# A minibinder and its interface with NADH-quinone oxidoreductase subunit C

The starting design was a helical minibinder of 76 residues, resting mainly by its fourth helix against NADH-quinone oxidoreductase subunit C from Planctomycetota. All structures and binding effects described here were computed, not measured.

Target sequence: MTPEEIADILQTTFQDAVGVAEMGTSHPSVNVAADHWHDIAVFLRDDDRLRLNMLRCVSGVDLPDQSQIEIVYDLTSLRPPRIVGSYWTGDNEIAIRVKVPREGGHMPSVSDVWPSADWHEREVFDMLGVRFDGHPDLRRILCPDDWAGHPLRKDYEYPKEYHGIPGTPPSKPDPSGS

Starting binder sequence: SEERMIRALRAVVSSDNPEAKRAGMEVLADELGLSREEVEELIEVAFKEARKRGYDPGDRKFFKIFISMYYYYFRR

Structure prediction before any mutation:
């Protein structure tokens, strides 16, 4: 099934909750409303045509000119059952884009839909400050718990000192790509 | 600890040094609570998926696939 066909199914099923589809040559994606994301996520996983059972990656993008953070979910299908030492993939792939306010932004966790979201949502929270409602243990995973701010925001300034030690900031993680 | 695992994974998949590979395997196994054989299987499936997408094994994108495969197979 093509990404365009997947987008058509989503738009038909969820109507106004599904926004702009971007069907370029590199990373086909569909925008969805944050307040419908959990219902859409369950549909993407469970619909017999889609079976997007693998969340491969979650990325955050700071968009200060729009006062938003964009969260990108890369989805694929894997064929069950799996054979140890073998890898099977289905034909379905799509990225889902969700925008939330840059300040106070939050959205539903999908860690109950795809278990890997547990890890990836913590990374986005840590790096960009987006909160995921219903996440079982939403705490920092890269930065120390007492670290000031969110290092992947475009206006972030590293502190001059950390616990009184000048001149040596913690390593900045690479921006997430998709 | 994510950075520690990224370095360990890079050592396992990219180093020519057997000692660095062994140390990396121990870090991954300890951090994930898996046997060495289970980590080796995860690396294999992650490597196949990353290769399909042209990702370098030393890339953070490779680590993201690796951790997603860990959750898919072992944290259900």
């Amino acid at each position: 099934m093509t990404p365009e066909e997947i987008a058509d199914i989503l738009q038909t099923t969820f109507q106004d909750a599904v926004g702009v589809a971007e069907m370029g040559t590199s990373h086909p994606s569909v925008n969805v409303a944050a307040d419908h994301w959990h219902d859409i996520a369950v549909f993407l996983r469970d619909d017999d045509r889609l079976r997007l059972n693998m969340l491969r990656c979650v990325s955050g993008v700071d968009l200060p000119d729009q006062s938003q953070i964009e969260i990108v979910y890369d989805l694929t299908s894997l064929r069950p059952p799996r054979i140890v030492g073998s890898y099977w993939t289905g034909d379905n792939e799509i990225a889902i884009r969700v925008k939330v306010p840059r300040e106070g932004g939050h959205m539903p966790s999908v860690s109950d839909v795809w278990p890997s979201a547990d890890w990836h949502e913590r990374e986005v929270f840590d790096m960009l400050g987006v909160r995921f409602d219903g996440h079982p243990d939403l705490r920092r995973i890269l930065c120390p718990d007492d670290w000031a701010g969110h290092p992947l925001r475009k206006d972030y300034e590293y502190p001059k000192e950390y616990h009184g030690i000048p001149g040596t900031p913690p390593s900045k993680p690479d921006p997430s790509g998709s | 600890s994510e950075e520690r695992m990224i370095r360990a994974l890079r050592a396992v998949v990219s180093s020519d040094n057997p000692e660095a590979k062994r140390a990396g395997m121990e870090v991954l196994a300890d951090e994930l609570g898996l046997s060495r054989e289970e980590v080796e299987e995860l690396i294999e499936v992650a490597f196949k998926e990353a290769r399909k997408r042209g990702y370098d094994p030393g890339d953070r994108k490779f680590f993201k696939i690796f951790i997603s495969m860990y959750y898919y197979y072992f944290r259900r």

Along binder helix 4, Phe63, Ile67 and Tyr71 gathered around the target's Trp119, while binder Arg60 and Lys64 formed salt bridges with target Glu123. Binder Ser68 hydrogen-bonded to the backbone of a target strand. Helix 3 lay beside that strand's Arg56, and helix 1 reached target Trp119.

Each mutant was made from, and compared with, the working design, meaning the best binder up to that point.

## Helix 4 and its flanking helices

The first mutant combined Y71L and Y72I. Binder Tyr71 had rested against target Pro115, Ser116 and Trp119, and binder Tyr72 against target Met54, Leu78 and Arg82. The pair was predicted to destabilize the complex severely and was dropped. No reliable binding pose emerged, perhaps because smaller aliphatic side chains could not cover the surface the rings had.

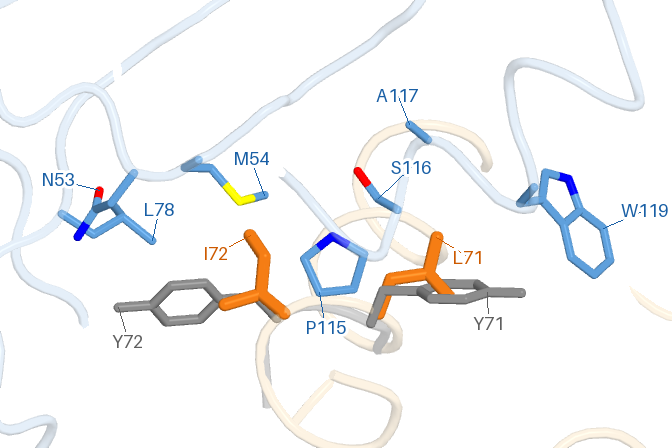
Y71L and Y72I are overlaid on the earlier pose, with old side chains gray, new ones orange, and target residues, including Met54, Pro115 and Trp119, blue. Each close-up shows one of several predicted models, with close polar atoms joined by dashes; the text goes by what most predictions agree on, which may be fewer bonds.

R60E and I65L also lay in helix 4, where Arg60 had paired with target Glu123 and Ile65 had grazed target Arg56. This mutant underperformed badly in silico and could not be placed with confidence. Putting a carboxylate opposite Glu123 plausibly turned attraction into repulsion, although the two mutations were not separated.

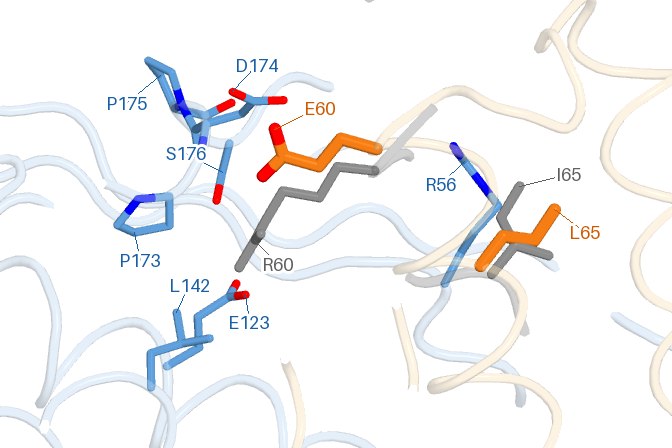
R60E and I65L are overlaid on the earlier pose near target Arg56, Glu123 and Leu142.

Next came I6H, at a helix 1 position without lasting target contact, and R53L in helix 3. Binder Arg53 had formed a salt bridge with target Glu93 while pressing against the like-charged target Arg56. The mutations were predicted to stabilize the complex, and both entered the working design. Leu53 still packed against Arg56, suggesting that relief from repulsion outweighed the lost bridge, though I6H may have contributed. Elsewhere, binder Lys64 gained contact with target Trp119 as binder Met5 lost it.

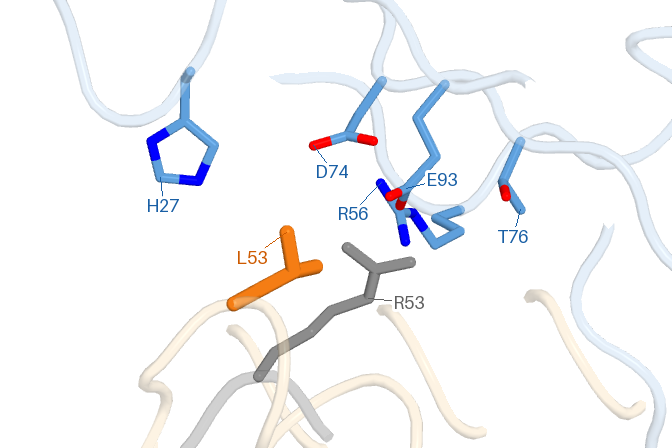
R53L is shown with target Arg56, Asp74 and Glu93.

I65V and Y72F trimmed two side chains of helix 4. Ile65 had only brushed target Arg56, whereas Tyr72 by then touched target Asn53, Met54, Leu78 and Pro81, with hydrogen bonds to Asn53 and the backbone of Leu78 and Arg79. The mutant outperformed the working design in silico and replaced it. Phe72 kept the packing on Asn53, Met54 and Leu78 without the hydrogen bonds, and Val65 stayed marginal. The ring apparently mattered more than its hydroxyl, which is costly to strip of water, but neither mutation could be credited alone.

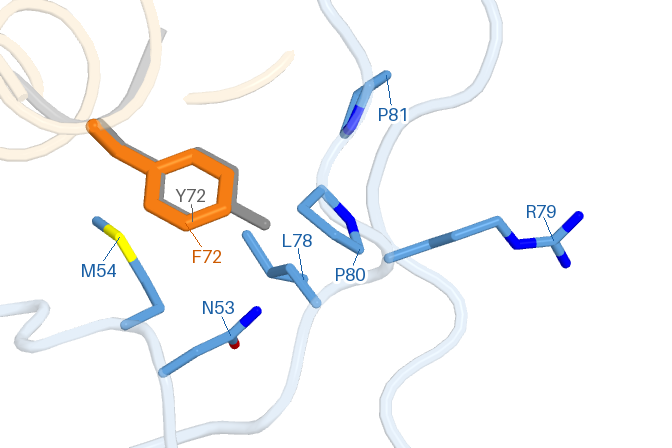
Y72F is shown among target Asn53, Met54, Leu78 and Pro81.

E2Y and Y73F altered opposite ends of the binder. Glu2 had hydrogen-bonded to target Trp119 and packed against it, Ile141 and Leu142, while binder Tyr73 had touched target Pro81 and Ile83. Strong destabilization was predicted, so neither was kept. Tyr2 retained the packing and hydrogen-bonded to target Glu123, and Phe73 held only Pro81. Binder Arg60 lost its salt bridge to Glu123, so the tyrosine may have disrupted a more valuable interaction.

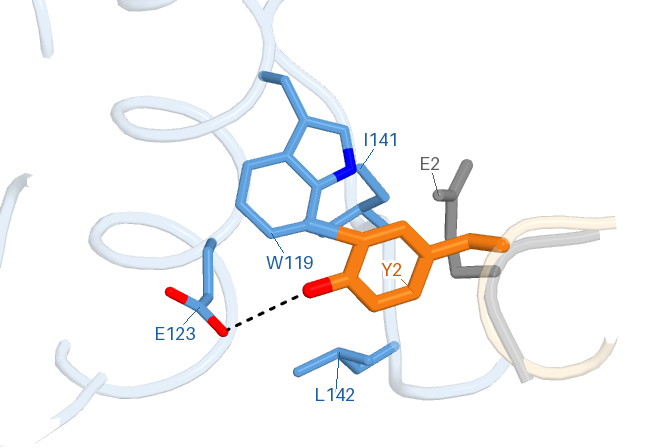
E2Y is shown beside target Trp119, Glu123, Ile141 and Leu142.

## The surroundings of target Arg56 and the rim

E49L and K52L removed two charges from helix 3. Glu49 had formed a salt bridge with target Arg56, and binder Lys52 had sat close to the same positive group. In silico, the mutant underperformed by a wide margin and gave no dependable pose. Leaving Arg56 without its acidic partner probably cost more than removing the lysine could repay.

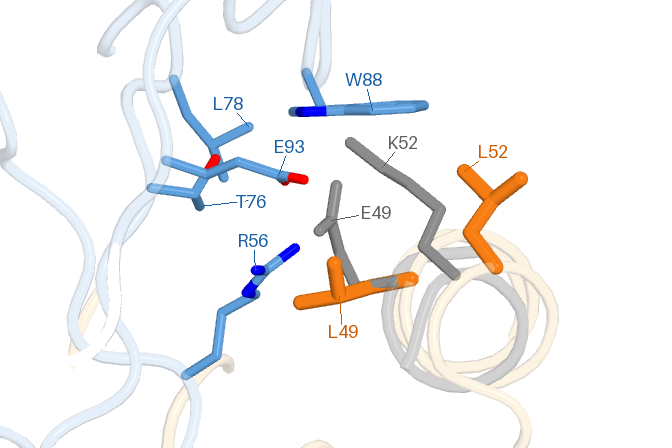
E49L and K52L are overlaid on the earlier pose near target Arg56, Leu78 and Glu93.

Another mutant carried S14T, R51E, D59K and M69V. Binder Ser14 and Arg51 had made no persistent target contact, the binder's loop residue Asp59 had lain near target Asp174, and Met69 in helix 4 had leaned on target Met54. Together they were predicted to stabilize the complex, and all four were carried forward. Thr14, Glu51 and Lys59 had no steady partners, Val69 scarcely reached Met54, and binder Glu49 gained contact with target Leu78. Ending the repulsion between aspartates may have helped, but the contacts did not clearly explain the gain.

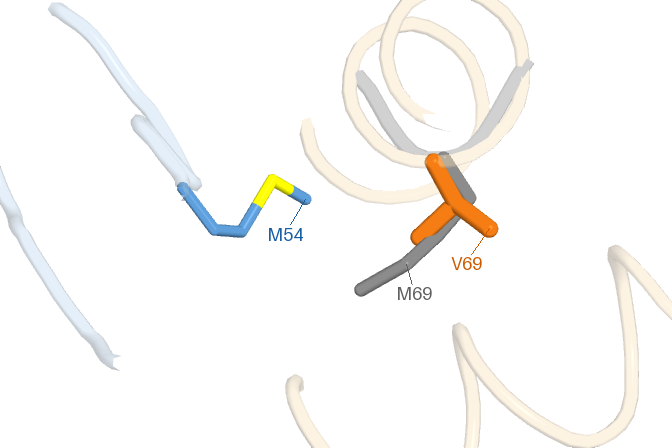
M69V is shown next to target Met54.

Y73K and R76N lay near the binder's C terminus, where Tyr73 had packed against target Pro81 and Arg76 had skimmed target Pro115. Predicted stability was essentially unchanged, and the working design stayed. Lys73 left Pro81 for a light touch on target Trp88, which binder Phe72 also reached, and Asn76 remained peripheral. These rim positions seemed tolerant.

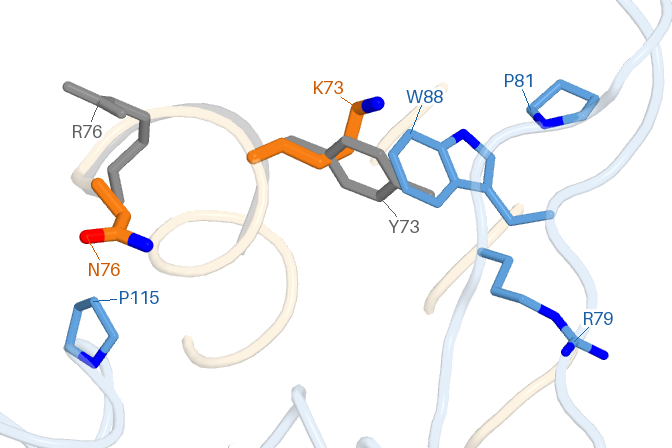
Y73K and R76N are shown with target Pro81, Trp88 and Pro115.

## The target's strands and neighboring helix

E49D, S68M, Y71R and F72I arrived together. Binder Glu49 had engaged target Arg56 and Leu78, and binder Ser68 had hydrogen-bonded to target His120 and the backbone of Leu55 and Arg56. The binder's Tyr71 and Phe72 had covered the target patches around Trp119 and Met54, respectively. The set was predicted to destabilize the complex greatly, and no credible pose remained. Methionine could not reproduce serine's hydrogen bonds, and both rings were gone, leaving several possible causes.

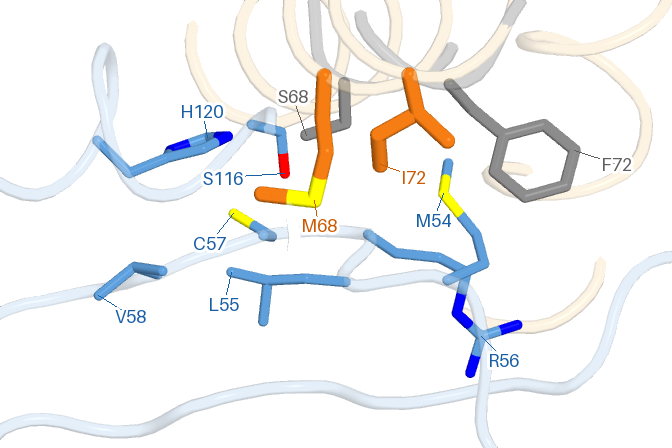
S68M and F72I are overlaid on the earlier pose near target Met54, Leu55, Arg56 and His120.

E49M and K52Y changed helix 3, where Glu49 had bridged to target Arg56 and touched Leu78, and binder Lys52 had lightly met target Arg56 and Glu93. This pair heavily underperformed in silico. Met49 packed against target Met54, Arg56 and Trp88, and Tyr52 hydrogen-bonded to Glu93, but the salt bridge vanished, as did contact between binder Tyr55 and target Cys57. The new contacts apparently could not replace a well-placed glutamate.

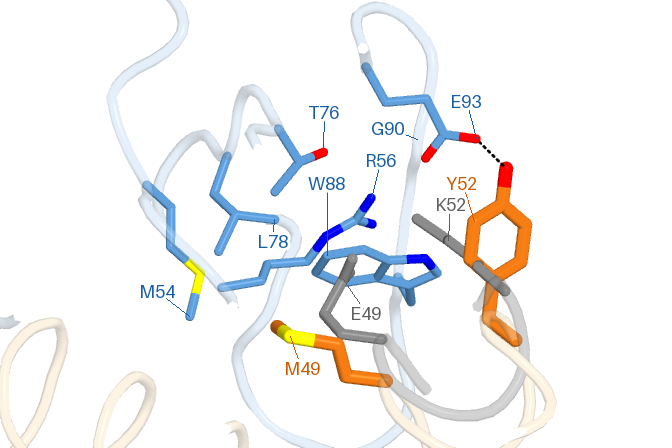
E49M and K52Y are shown with target Met54, Arg56, Trp88 and Glu93.

The next mutant combined K52Q, K64S, I67W and S68L. Binder Lys52 had been peripheral, but Lys64 had lain along target Cys57, Trp119 and His120, bonding to Glu123 and the Val58 backbone. Binder Ile67 had touched target Trp119, and binder Ser68 had linked the target strand and His120. The prediction was a large destabilization, with no trustworthy pose. Lost polar bonds and added bulk at the center of the interface were both likely reasons.

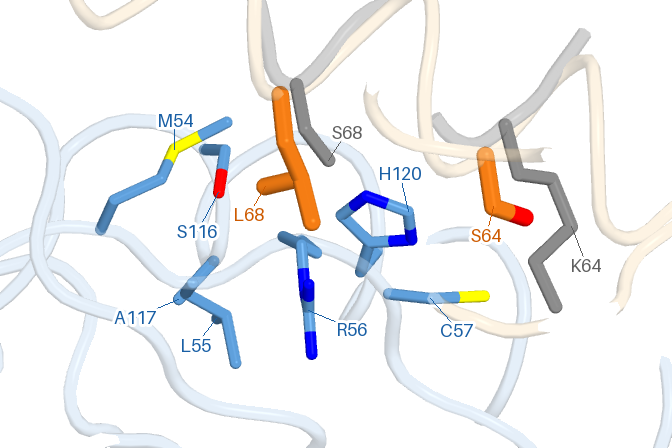
K64S and S68L are overlaid on the earlier pose near target Leu55, Arg56, Cys57 and His120.

Y73F and R75F sat at the end of helix 4, where Tyr73 had contacted target Pro81 and Arg75 had just reached target Pro115. The mutant performed about as well as the working design in silico and was not adopted. Phe73 shifted to target Trp88, while Phe75 hardly engaged Pro115. Because Y73F was tolerated here, E2Y became the likelier cause of the earlier loss with that pair.

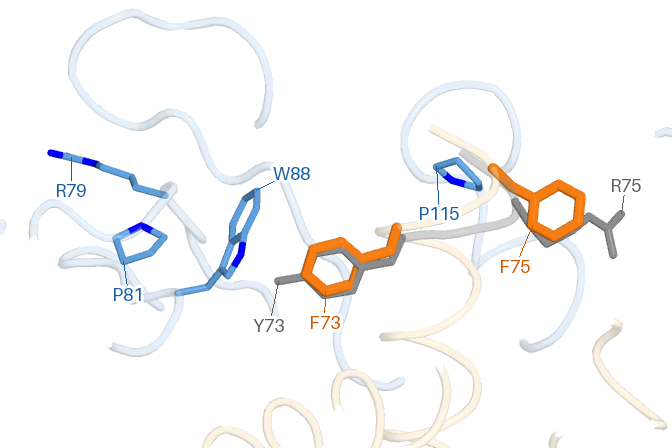
Y73F and R75F are shown with target Pro81, Trp88 and Pro115.

In the mutant with E2Q and S68E, one binder carboxylate was removed and another added. Glu2 had rested on target Trp119, Ile141 and Leu142, and binder Ser68 had bonded to the target strand and His120. It underperformed drastically in silico, leaving its placement uncertain. Like methionine and leucine, glutamate was probably too large for the serine's site, although each had come with other mutations.

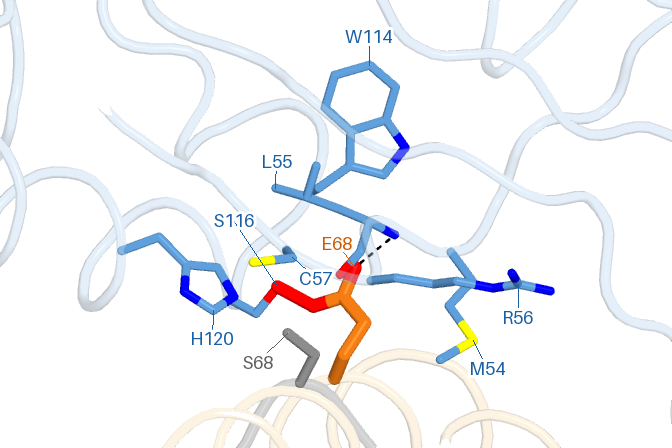
S68E is shown against target Leu55, Arg56, Ser116 and His120.

## Helix 1 and the charged contacts

E2Y was then paired with L53I. Binder Glu2 had touched target Trp119, Ile141 and Leu142, and binder Leu53 had lain against target Arg56. The combination was predicted to destabilize the complex. Tyr2 lost Leu142, whereas Ile53 kept Arg56. A second setback involving Tyr2 suggested that a bulky ring fitted poorly there, though isoleucine's weaker preference for helices may also have counted.

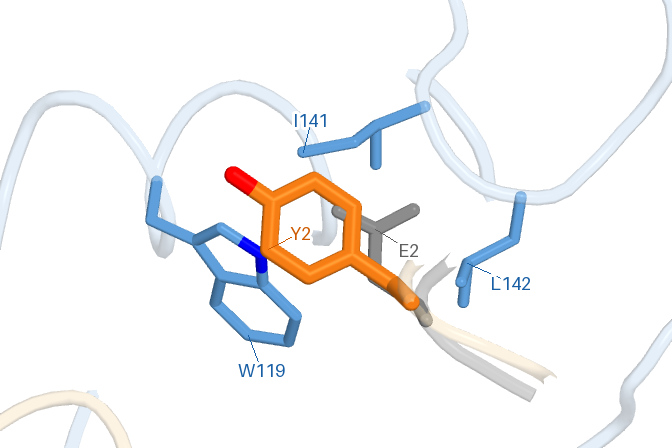
E2Y is shown with target Trp119, Ile141 and Leu142.

E3K and K64L followed. Binder Glu3 had grazed target Leu142, while binder Lys64 had bonded to target Glu123 and the Val58 backbone. The mutant underperformed in silico, even though Lys3 packed against Leu142 and binder Glu2 gained salt bridges to target Arg122 and Arg139. Leu64 preserved much of the packing but neither of those lysine bonds, implying that the charged tip had been useful.

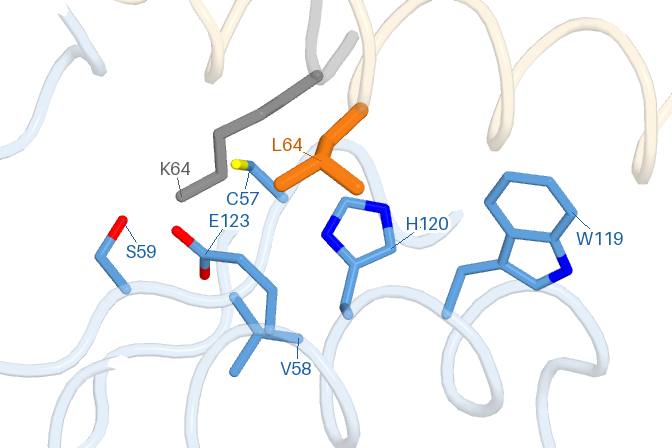
K64L is shown among target Cys57, Val58, Trp119, His120 and Glu123.

E3D shortened the binder side chain beside target Leu142, and L53E replaced the leucine resting on target Arg56. Destabilization was predicted, and the working design was retained. Asp3 hydrogen-bonded to target Ser171. Glu53 formed a salt bridge with Arg56 but also approached target Asp74 and Glu93, and binder Glu49 lost its packing on Arg56. With both charges nearby on the target, position 53 seemed to suit neutral leucine better than either arginine or glutamate.

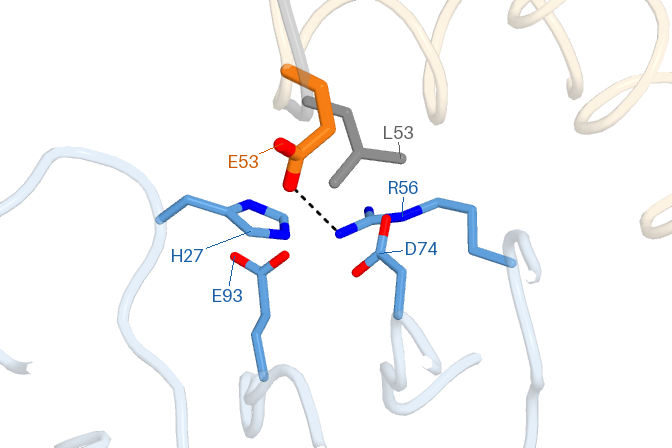
L53E is shown with target His27, Arg56, Asp74 and Glu93.

## The patch at target Met54 and Leu78

V69W and F72V redistributed bulk along helix 4. Val69 had only skimmed target Met54, while binder Phe72 had covered target Asn53, Met54 and Leu78. The mutant underperformed sharply in silico and had no convincing pose. A large ring one turn away apparently could not stand in for Phe72, and may have crowded the interface.

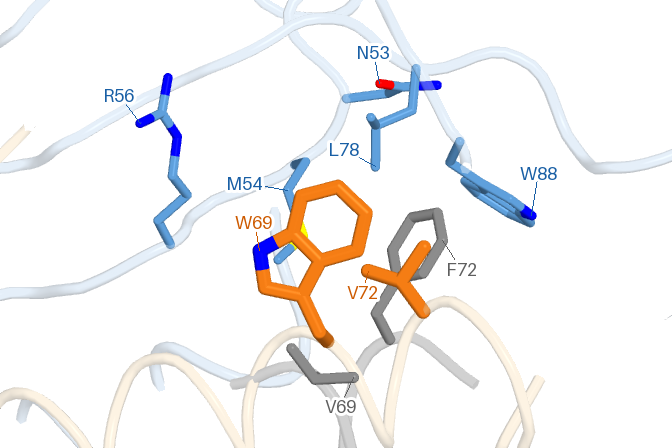
V69W and F72V are shown near target Met54, Arg56, Leu78 and Trp88.

F72L replaced the same ring over target Asn53, Met54 and Leu78, and R76V changed the binder's terminal residue, which had brushed target Pro115. They were predicted to destabilize the complex strongly. Leu72 kept Met54 and Leu78 but lost Asn53, while Val76 remained marginal. Since position 76 had tolerated asparagine, the missing ring was the more likely cause.

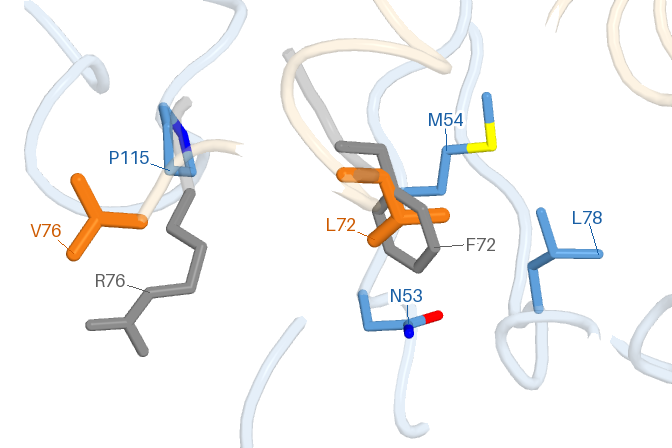
F72L and R76V are shown with target Asn53, Met54, Leu78 and Pro115.

## The whole interface

The best design carried I6H, S14T, R51E, R53L, D59K, I65V, M69V and Y72F. It far outperformed the starting design in silico, and its interface was predicted with confidence.

Final binder sequence: SEERMHRALRAVVTSDNPEAKRAGMEVLADELGLSREEVEELIEVAFKEAEKLGYDPGKRKFFKVFISVYYFYFRR

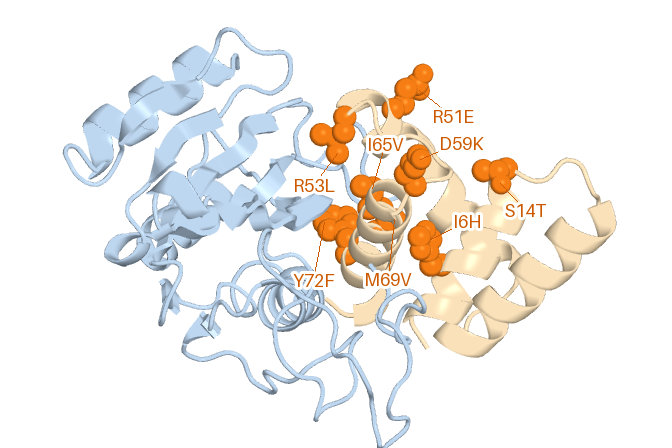
The final complex is shown with the target pale blue, the binder pale orange, and side chains that differ from the start as orange spheres.

Because mutations came in groups, preferences at single positions remained inferences. The predictions favored an interface carried by binder helix 4, with the hydrophobic Phe63, Ile67 and Tyr71 around target Trp119 and a phenylalanine at binder position 72 over target Asn53, Met54 and Leu78. They favored a small hydrogen-bonding serine at binder position 68 against the target strand, and positive side chains at 60 and 64 facing target Glu123. On helix 3, they favored glutamate at 49 and neutral leucine at 53 beside target Arg56.

Binder positions 73, 75 and 76 appeared to allow variation. The predictions disfavored mutants that enlarged Ser68, put tyrosine at position 2, removed the rings at 71 or 72, or gave up the salt bridges at 49, 60 and 64, even when new contacts appeared in exchange.